The target is a bacterial Roadblock/LAMTOR2 domain-containing protein, with the sequence: MPFKAILKTLVEKTRGATGAILLDWEGEAVADFSKISDIDLPAIGAHKDIILNRTRDALTRLKGENMSPNAFIGDGVKTIGISTELAKIALSTIKEGYYLVVTMEKNKPLGMAFFESKKAIKDIEREMG

The binder is a nanobody, and its starting sequence is: QVQLQESGGGLVQAGGSLRLSCAASGTISSFNGMGWYRQAPGKERELVAGISKRGRRIYADSVKSRFTISRDNAKNTVYLQMNSLKPEDTAVYYCAARQHGPGFKRYWGQGTQVTVSS

Co-folded model of the target and the binder:
């Protein structure tokens, strides 16, 4: 429950953010929040699932394909910015292999998403214990 | 209810090896992941190695190539093989499991001391 409240604050504070998702190291959603209602809108849900699955796939390939000791495993918070024709995605790593993903309107800057993500990650990591 | 029991810690010379074991009781198949954490004096507890439900493995940068995590589902046991040990590996090592069912839950073992002398 507290994770969803943290994600809500993150999305509401970030101009242009449309949603946020906390993912575990297998890519399963622990919590999410979206400004777009899923009530009676399957097309919006399908777009959200596509973005999340692509992000999970990309992160999995990056982590699985790189054998470098410095690559993507437990070495601190790292960020990935993805720009698509539909949206921008700010992905940040969290302790213990968790990931925070923020979705953004395509014409908004990713910098605010990363800035606000750093704040949210502090709260998330505290709640993780 | 889940209980985790570590074993295999001890004193070892630098360059040596230890194998930690973590036996789990209860419903282990419901875990989203298991792993090993360590806490050195004056430092925060940190993830050393993790293994996901589907067998994906994650290592801290400082121990990759030297440590190997594995799991035996039949014995409900997770192992940490620690090779080429260094004095900076000295810490209490904790087994942990995570479950994302109703509510978020994390279970900890009681810890086992690993001491690497130079």
């Amino acid at each position: 429950m507290p994770f969803k409240a943290i994600l809500k604050t993150l999305v509401e504070k970030t101009r242009g953010a449309t949603g946020a998702i906390l993912l575990d190291w297998e890519g399963e959603a622990v919590a999410d929040f979206s400004k777009i209602s899923d009530i009676d809108l399957p097309a919006i849900g399908a777009h959200k699932d596509i973005i999340l699955n692509r992000t999970r796939d990309a992160l999995t390939r990056l982590k699985g394909e790189n054998m470098s000791p410095n690559a993507f495993i437990g070495d601190g918070v790292k960020t990935i910015g993805i720009s698509t024709e539909l949206a921008k995605i700010a992905l940040s790593t969290i302790k213990e292999g968790y990931y925070l993903v923020v979705t953004m309107e395509k014409n908004k800057p990713l910098g605010m998403a990363f800035f606000e993500s750093k704040k949210a990650i502090k709260d998330i990591e505290r709640e993780m214990g | 209810q889940v209980q985790l029991q570590e074993s295999g810690g001890g004193l070892v010379q630098a360059g040596g090896s230890l194998r930690l074991s973590c036996a789990a009781s209860g419903t282990i198949s419901s875990f989203n992941g298991m792993g090993w954490y360590r806490q050195a004096p004056g430092k925060e507890r940190e993830l050393v190695a993790g293994i996901s439900k589907r067998g994906r493995r994650i290592y801290a940068d400082s121990v990759k190539s030297r440590f190997t995590i594995s799991r035996d589902n039949a014995k409900n046991t997770v192992y940490l093989q620690m090779n080429s040990l260094k004095p900076e590996d000295t810490a209490v090592y904790y087994c942990a499991a995570r479950q994302h069912g109703p509510g978020f839950k994390r279970y900890w073992g009681q810890g086992t001391q690993v001491t690497v002398s130079s």

Numbering is sequential along each chain, with no antibody scheme. Every structure and effect on binding here is computed, not measured.

The site combines an acidic loop around the target's D24, W25 and E26, a second loop carrying E96, and a hydrophobic patch of F3, V30 and Y98. The nanobody's CDR2 meets W25 and E26, its CDR3 covers the patch, and its framework residues Y37 and L47 rest against E96.

## Variant 1: S52N and R106W

Against the target, S52N with R106W makes for a far worse predicted binder. In the starting design, CDR2's S52 hydrogen-bonds to target E26, while CDR3's R106 forms a salt bridge with target E96 and hydrogen-bonds to the backbone of M128 and G129. The variant has no reliable pose, and the two edits cannot be separated here.

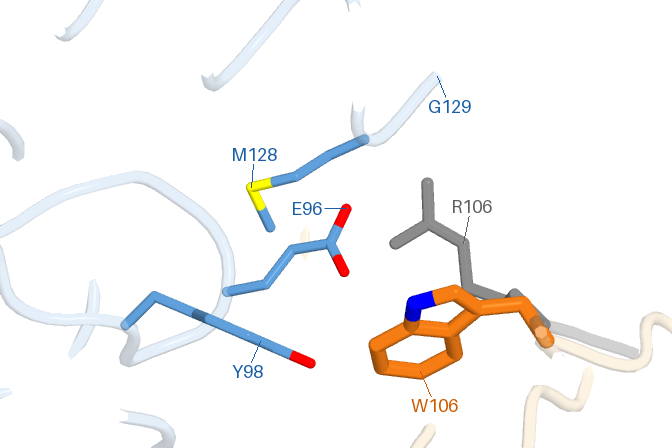
R106W is overlaid on the earlier pose near target E96, M128 and G129, with old side chains gray, new ones orange and target residues blue. Only one of the repeated predictions is pictured each time, with dashes for its possible hydrogen bonds; the description keeps to bonds found in a majority of the models.

## Variant 2: G33A

The G33A variant shows essentially unchanged predicted binding. This CDR1 glycine has no steady contact. Alanine reaches target W25, but a methyl group apparently adds too little to matter, so the starting design stays.

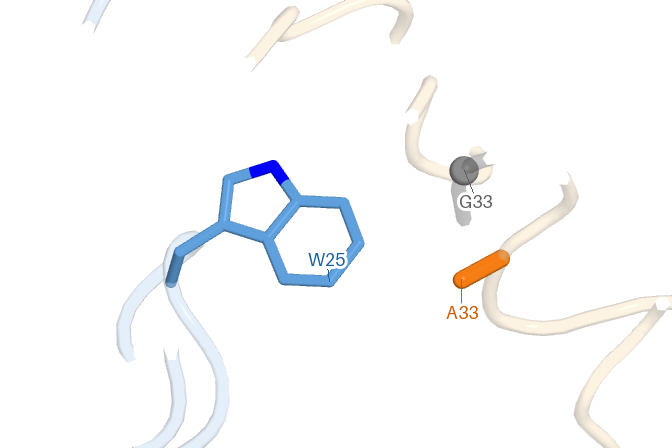
G33A is shown beside target W25.

## Variant 3: R106L

Following R106L, predicted binding is greatly reduced, and no dependable pose emerges. Leucine can supply neither arginine's salt bridge nor its hydrogen bonds, which suggests that a hydrophobic side chain suits this polar spot poorly.

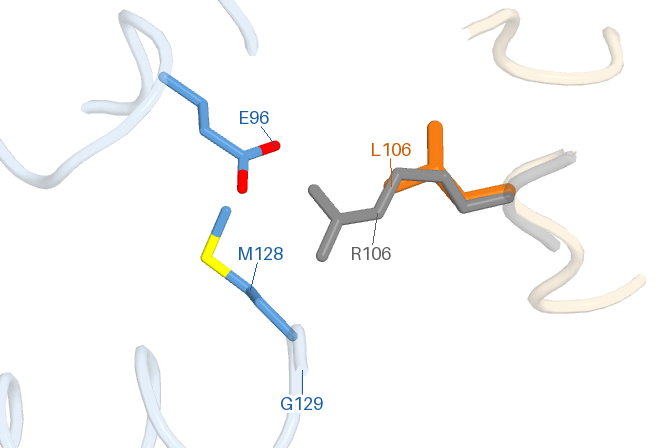
R106L is overlaid on the earlier pose near target E96, M128 and G129.

## Variant 4: R106N

R106N makes for about as good a predicted binder as the starting design, which stays. Asparagine gives up the salt bridge to target E96 but still hydrogen-bonds to the M128 backbone, and it removes a positive charge near target K95. Polarity may matter more here than charge.

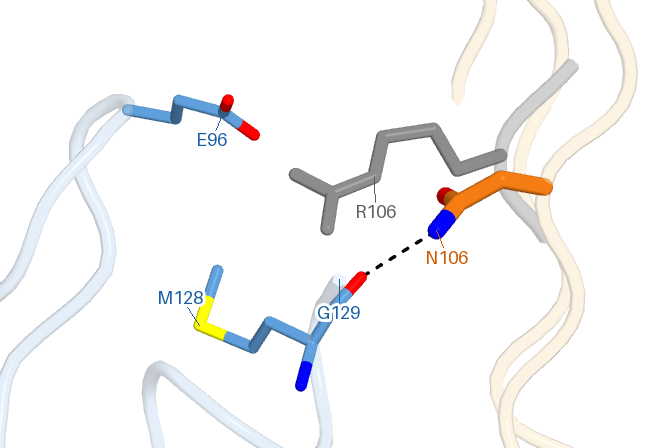
R106N is shown with target E96, M128 and G129.

## Variant 5: G33H

The G33H variant shows greatly improved predicted binding and becomes the running best. Where glycine offers nothing, histidine packs against target D24, W25 and Y98 and hydrogen-bonds to D24 and Y98. Its polar ring probably fills space that alanine only begins to occupy.

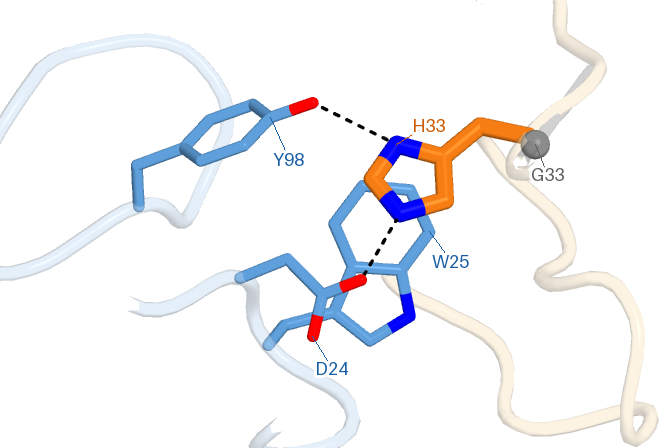
G33H is shown with target D24, W25 and Y98, the old binder laid onto the new pose.

## Variant 6: R57A, Y59D and F104L

Following R57A, Y59D and F104L, modelled binding falls sharply. In CDR2, R57 only grazes the target, but Y59 packs against target N70 and F72 and pairs with the backbone of A71 and I73. Neither replacement holds a steady contact. In CDR3, L104 keeps target F3, V30 and Y98 but loses M128. Lost aromatic packing is a plausible cause, though no edit is isolated.

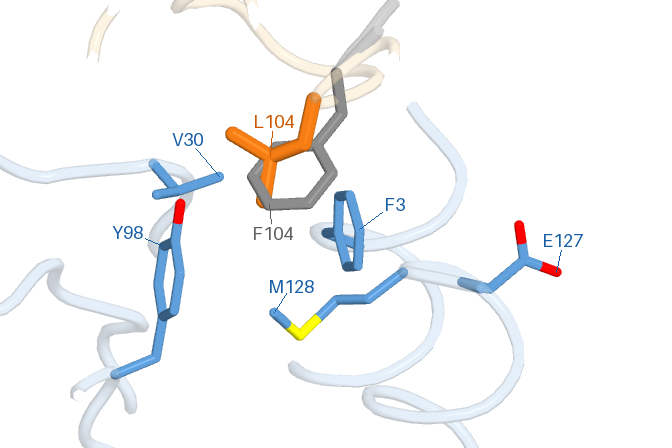
F104L is shown with target F3, V30, Y98, E127 and M128.

## Variant 7: I58Y

Against the target, I58Y makes for a much poorer predicted binder. CDR2's isoleucine lies against target W25, A71 and I73, whereas tyrosine retains only W25. Binder H33 also loses its hydrogen bond to target D24. The larger ring seems to fit badly among its present neighbors.

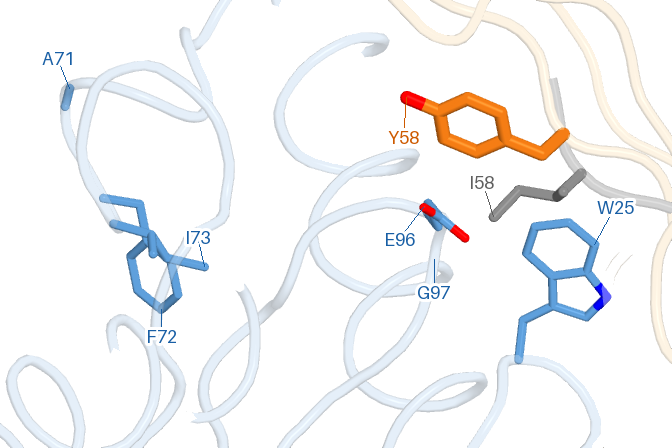
I58Y is shown with target W25, A71, I73 and nearby residues.

## Variant 8: R56S and R57T

The variant with R56S and R57T shows little change in predicted binding and is not kept. Binder S56 gives up arginine's hydrogen bond to target N53 but still bonds to W25 and touches E26. T57, like R57, is peripheral. Both long CDR2 side chains appear dispensable.

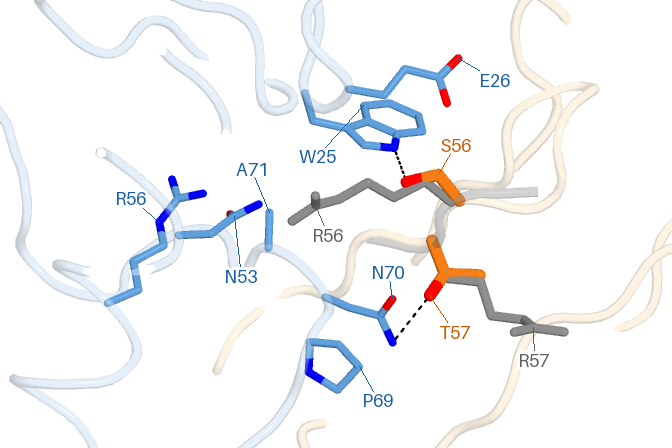
R56S and R57T are shown with target W25, E26, N53 and nearby residues.

## Variant 9: R98L

Following R98L, predicted binding is about the same, and the running best stands. This CDR3 position loses its salt bridge to target E96 and its hydrogen bond to the M128 backbone, and leucine merely brushes Y98. New contacts may compensate: binder R54 forms a salt bridge with target E28, and binder P102 a backbone hydrogen bond with target F3.

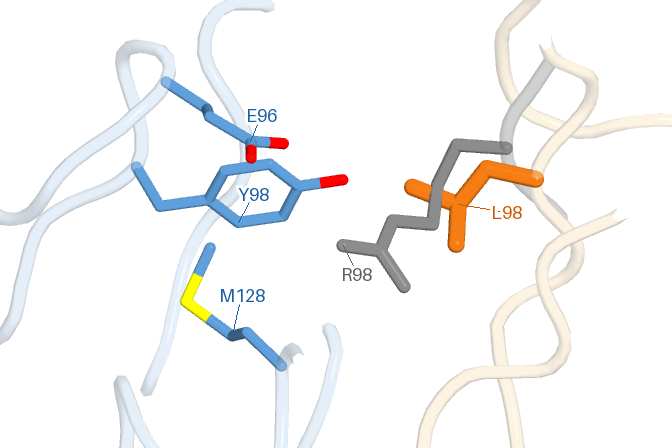
R98L is shown with target E96, Y98 and M128.

## Variant 10: R56S and I58Y

Together, R56S and I58Y make for a better predicted binder, and both are carried forward. Y58 now packs against target W25, F72, G74, E96 and G97, while S56 hydrogen-bonds to W25 and E26. Binder R57 also gains backbone bonds to target N70 and F72. Since I58Y alone does badly, shortening residue 56 may let CDR2 settle in a way that accommodates the ring. An edit's value can depend on its neighbors.

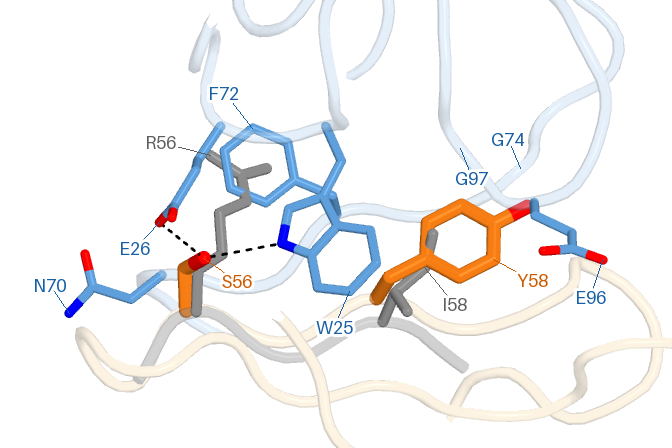
I58Y and R56S are shown with target W25, E26, F72, E96 and nearby residues.

## Variant 11: R54K and S56L

The variant with R54K and S56L shows reduced predicted binding. CDR2's R54 forms salt bridges with target E26 and E28, whereas lysine keeps only packing and a backbone bond to E26. L56 trades serine's hydrogen bonds for packing against target W25, N70 and F72. Either loss of polar contacts could be responsible.

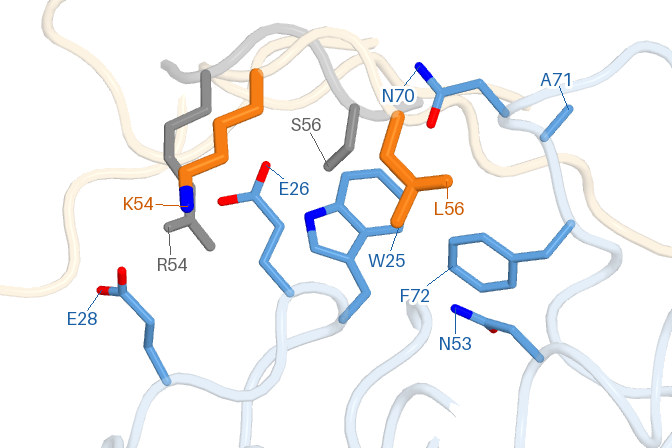
S56L and R54K are shown with target W25, E26, E28 and nearby residues.

## Variant 12: S52K, R54N and H100E

Following S52K, R54N and H100E, computed binding is much weaker. K52 gains salt bridges to target D24, E26 and E28, but N54 keeps only a hydrogen bond to E26. In CDR3, E100 loses histidine's hold on target D24, V30 and Y98, perhaps repelled by the acidic loop. The pose shifts, and binder H33 loses contact with target Y98. New salt bridges do not guarantee a better interface.

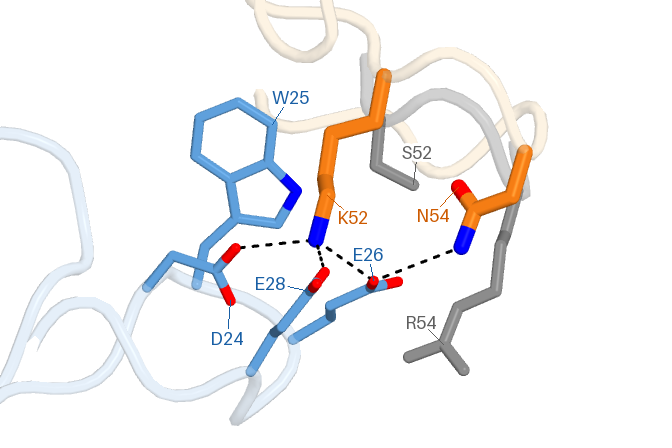
S52K and R54N are shown with target D24, W25, E26 and E28.

## Variant 13: S30T, R98T and H100F

The combination of S30T, R98T and H100F makes for a better predicted binder and becomes the running best. CDR1's position 30 has no steady contact before or after, and T98 drops arginine's bonds to target E96 and M128. F100 packs against target D24, V30 and Y98 as histidine does, without the hydrogen bond, and binder P102 gains a backbone bond to target F3. Phenylalanine may suit the hydrophobic patch better, but the credit cannot be divided.

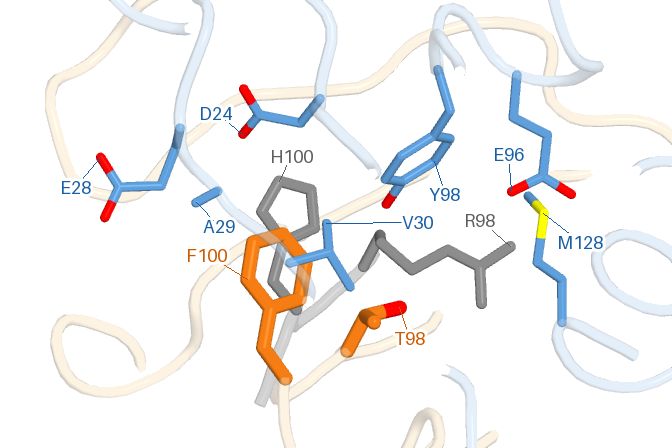
H100F and R98T are shown with target D24, V30, E96, Y98 and nearby residues.

## Variant 14: S52D, S56P and F100D

The variant with S52D, S56P and F100D shows greatly reduced predicted binding, with no reliable pose. It puts negative charges where the running best touches target E26 and D24, while proline removes the hydroxyl at 56 and constrains the backbone. Charge repulsion is a likely contributor.

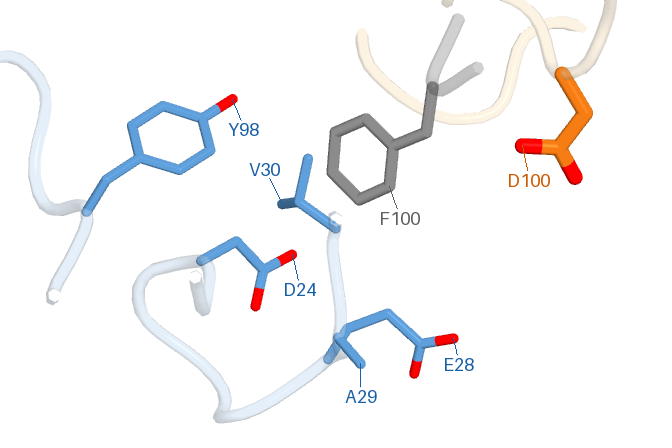
F100D is overlaid on the earlier pose near target D24, E28, A29, V30 and Y98.

## Variant 15: Y58W and R106Y

Following Y58W and R106Y, predicted binding drops steeply, and the pose is again uncertain. Tryptophan may crowd the space that Y58 fills by target W25, E96 and G97. Tyrosine cannot form R106's salt bridge to target E96, and its largely hydrophobic ring recalls the earlier trouble at 106. Either edit could be the cause.

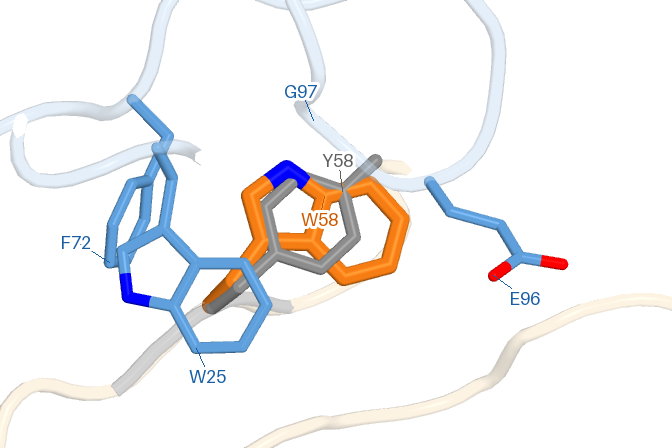
Y58W is overlaid on the earlier pose near target W25, F72, E96 and G97.

## Variant 16: F100R

Against the target, F100R makes for a far worse predicted binder. Arginine gains a salt bridge to target D24 and still touches V30, but it no longer packs against Y98. Binder H33 loses its hydrogen bond to D24 and its packing against Y98. This single edit suggests that a ring at 100 is worth more than a complementary charge.

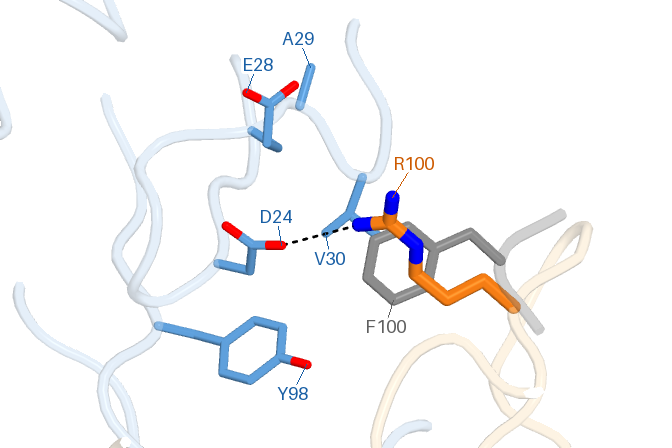
F100R is shown with target D24, E28, A29, V30 and Y98.

## Variant 17: S52N and R54H

The variant with S52N and R54H shows reduced predicted binding. N52 preserves the hydrogen bond to target E26, but H54 only skims E26 and E28, where arginine forms salt bridges. Histidine is shorter and mostly neutral, making R54H the likelier cause, though it is not tested alone.

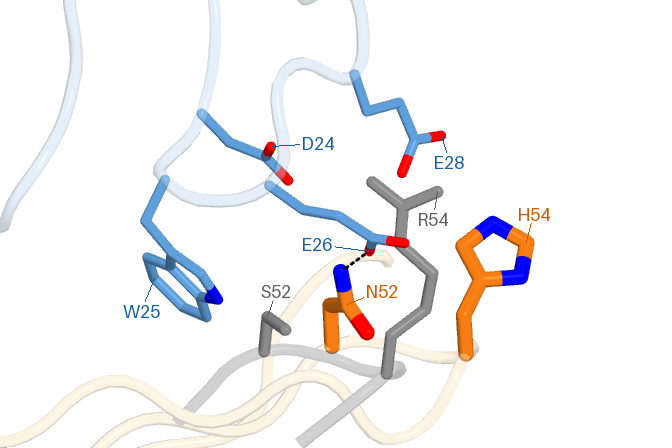
S52N and R54H are shown with target D24, W25, E26 and E28.

## The resulting design

The overall best is variant 13, which carries S30T, G33H, R56S, I58Y, R98T and H100F. It has a confidently modelled interface and is predicted to bind far better than the starting design.

Its sequence is: QVQLQESGGGLVQAGGSLRLSCAASGTISTFNHMGWYRQAPGKERELVAGISKRGSRYYADSVKSRFTISRDNAKNTVYLQMNSLKPEDTAVYYCAATQFGPGFKRYWGQGTQVTVSS

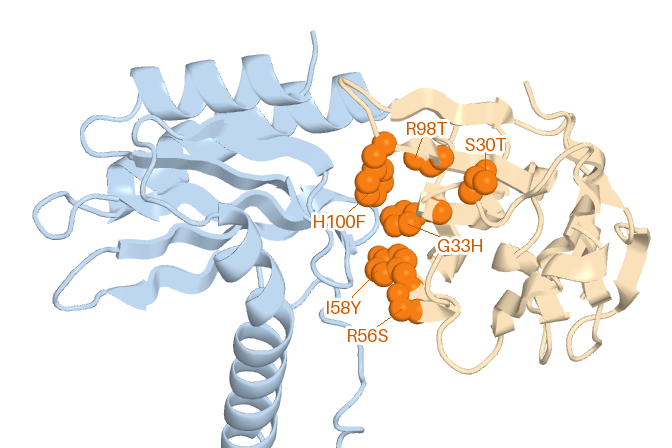
The final complex is shown with the target pale blue, the binder pale orange and side chains that differ from the start as orange spheres.

The predictions favor rings over the target's D24, W25, V30 and Y98. Histidine at binder position 33 gives the clearest single gain, combining packing with hydrogen bonds. Beside it, F100 and F104 cover the hydrophobic patch. Y58 lies against target W25, E96 and G97, but is favored only alongside the small S56.

Around those rings, the predictions favor polar partners: the binder's S52 and R54 for the acidic loop at E26 and E28, and its Y37 and R106 for E96. Asparagine is tolerated at 106, and arginine at 98 is dispensable.

They disfavor largely hydrophobic side chains at 106 and charged ones at 100. On the less certain evidence of combined edits, they also argue against replacing R54 or adding acidic residues opposite the target's acidic loop.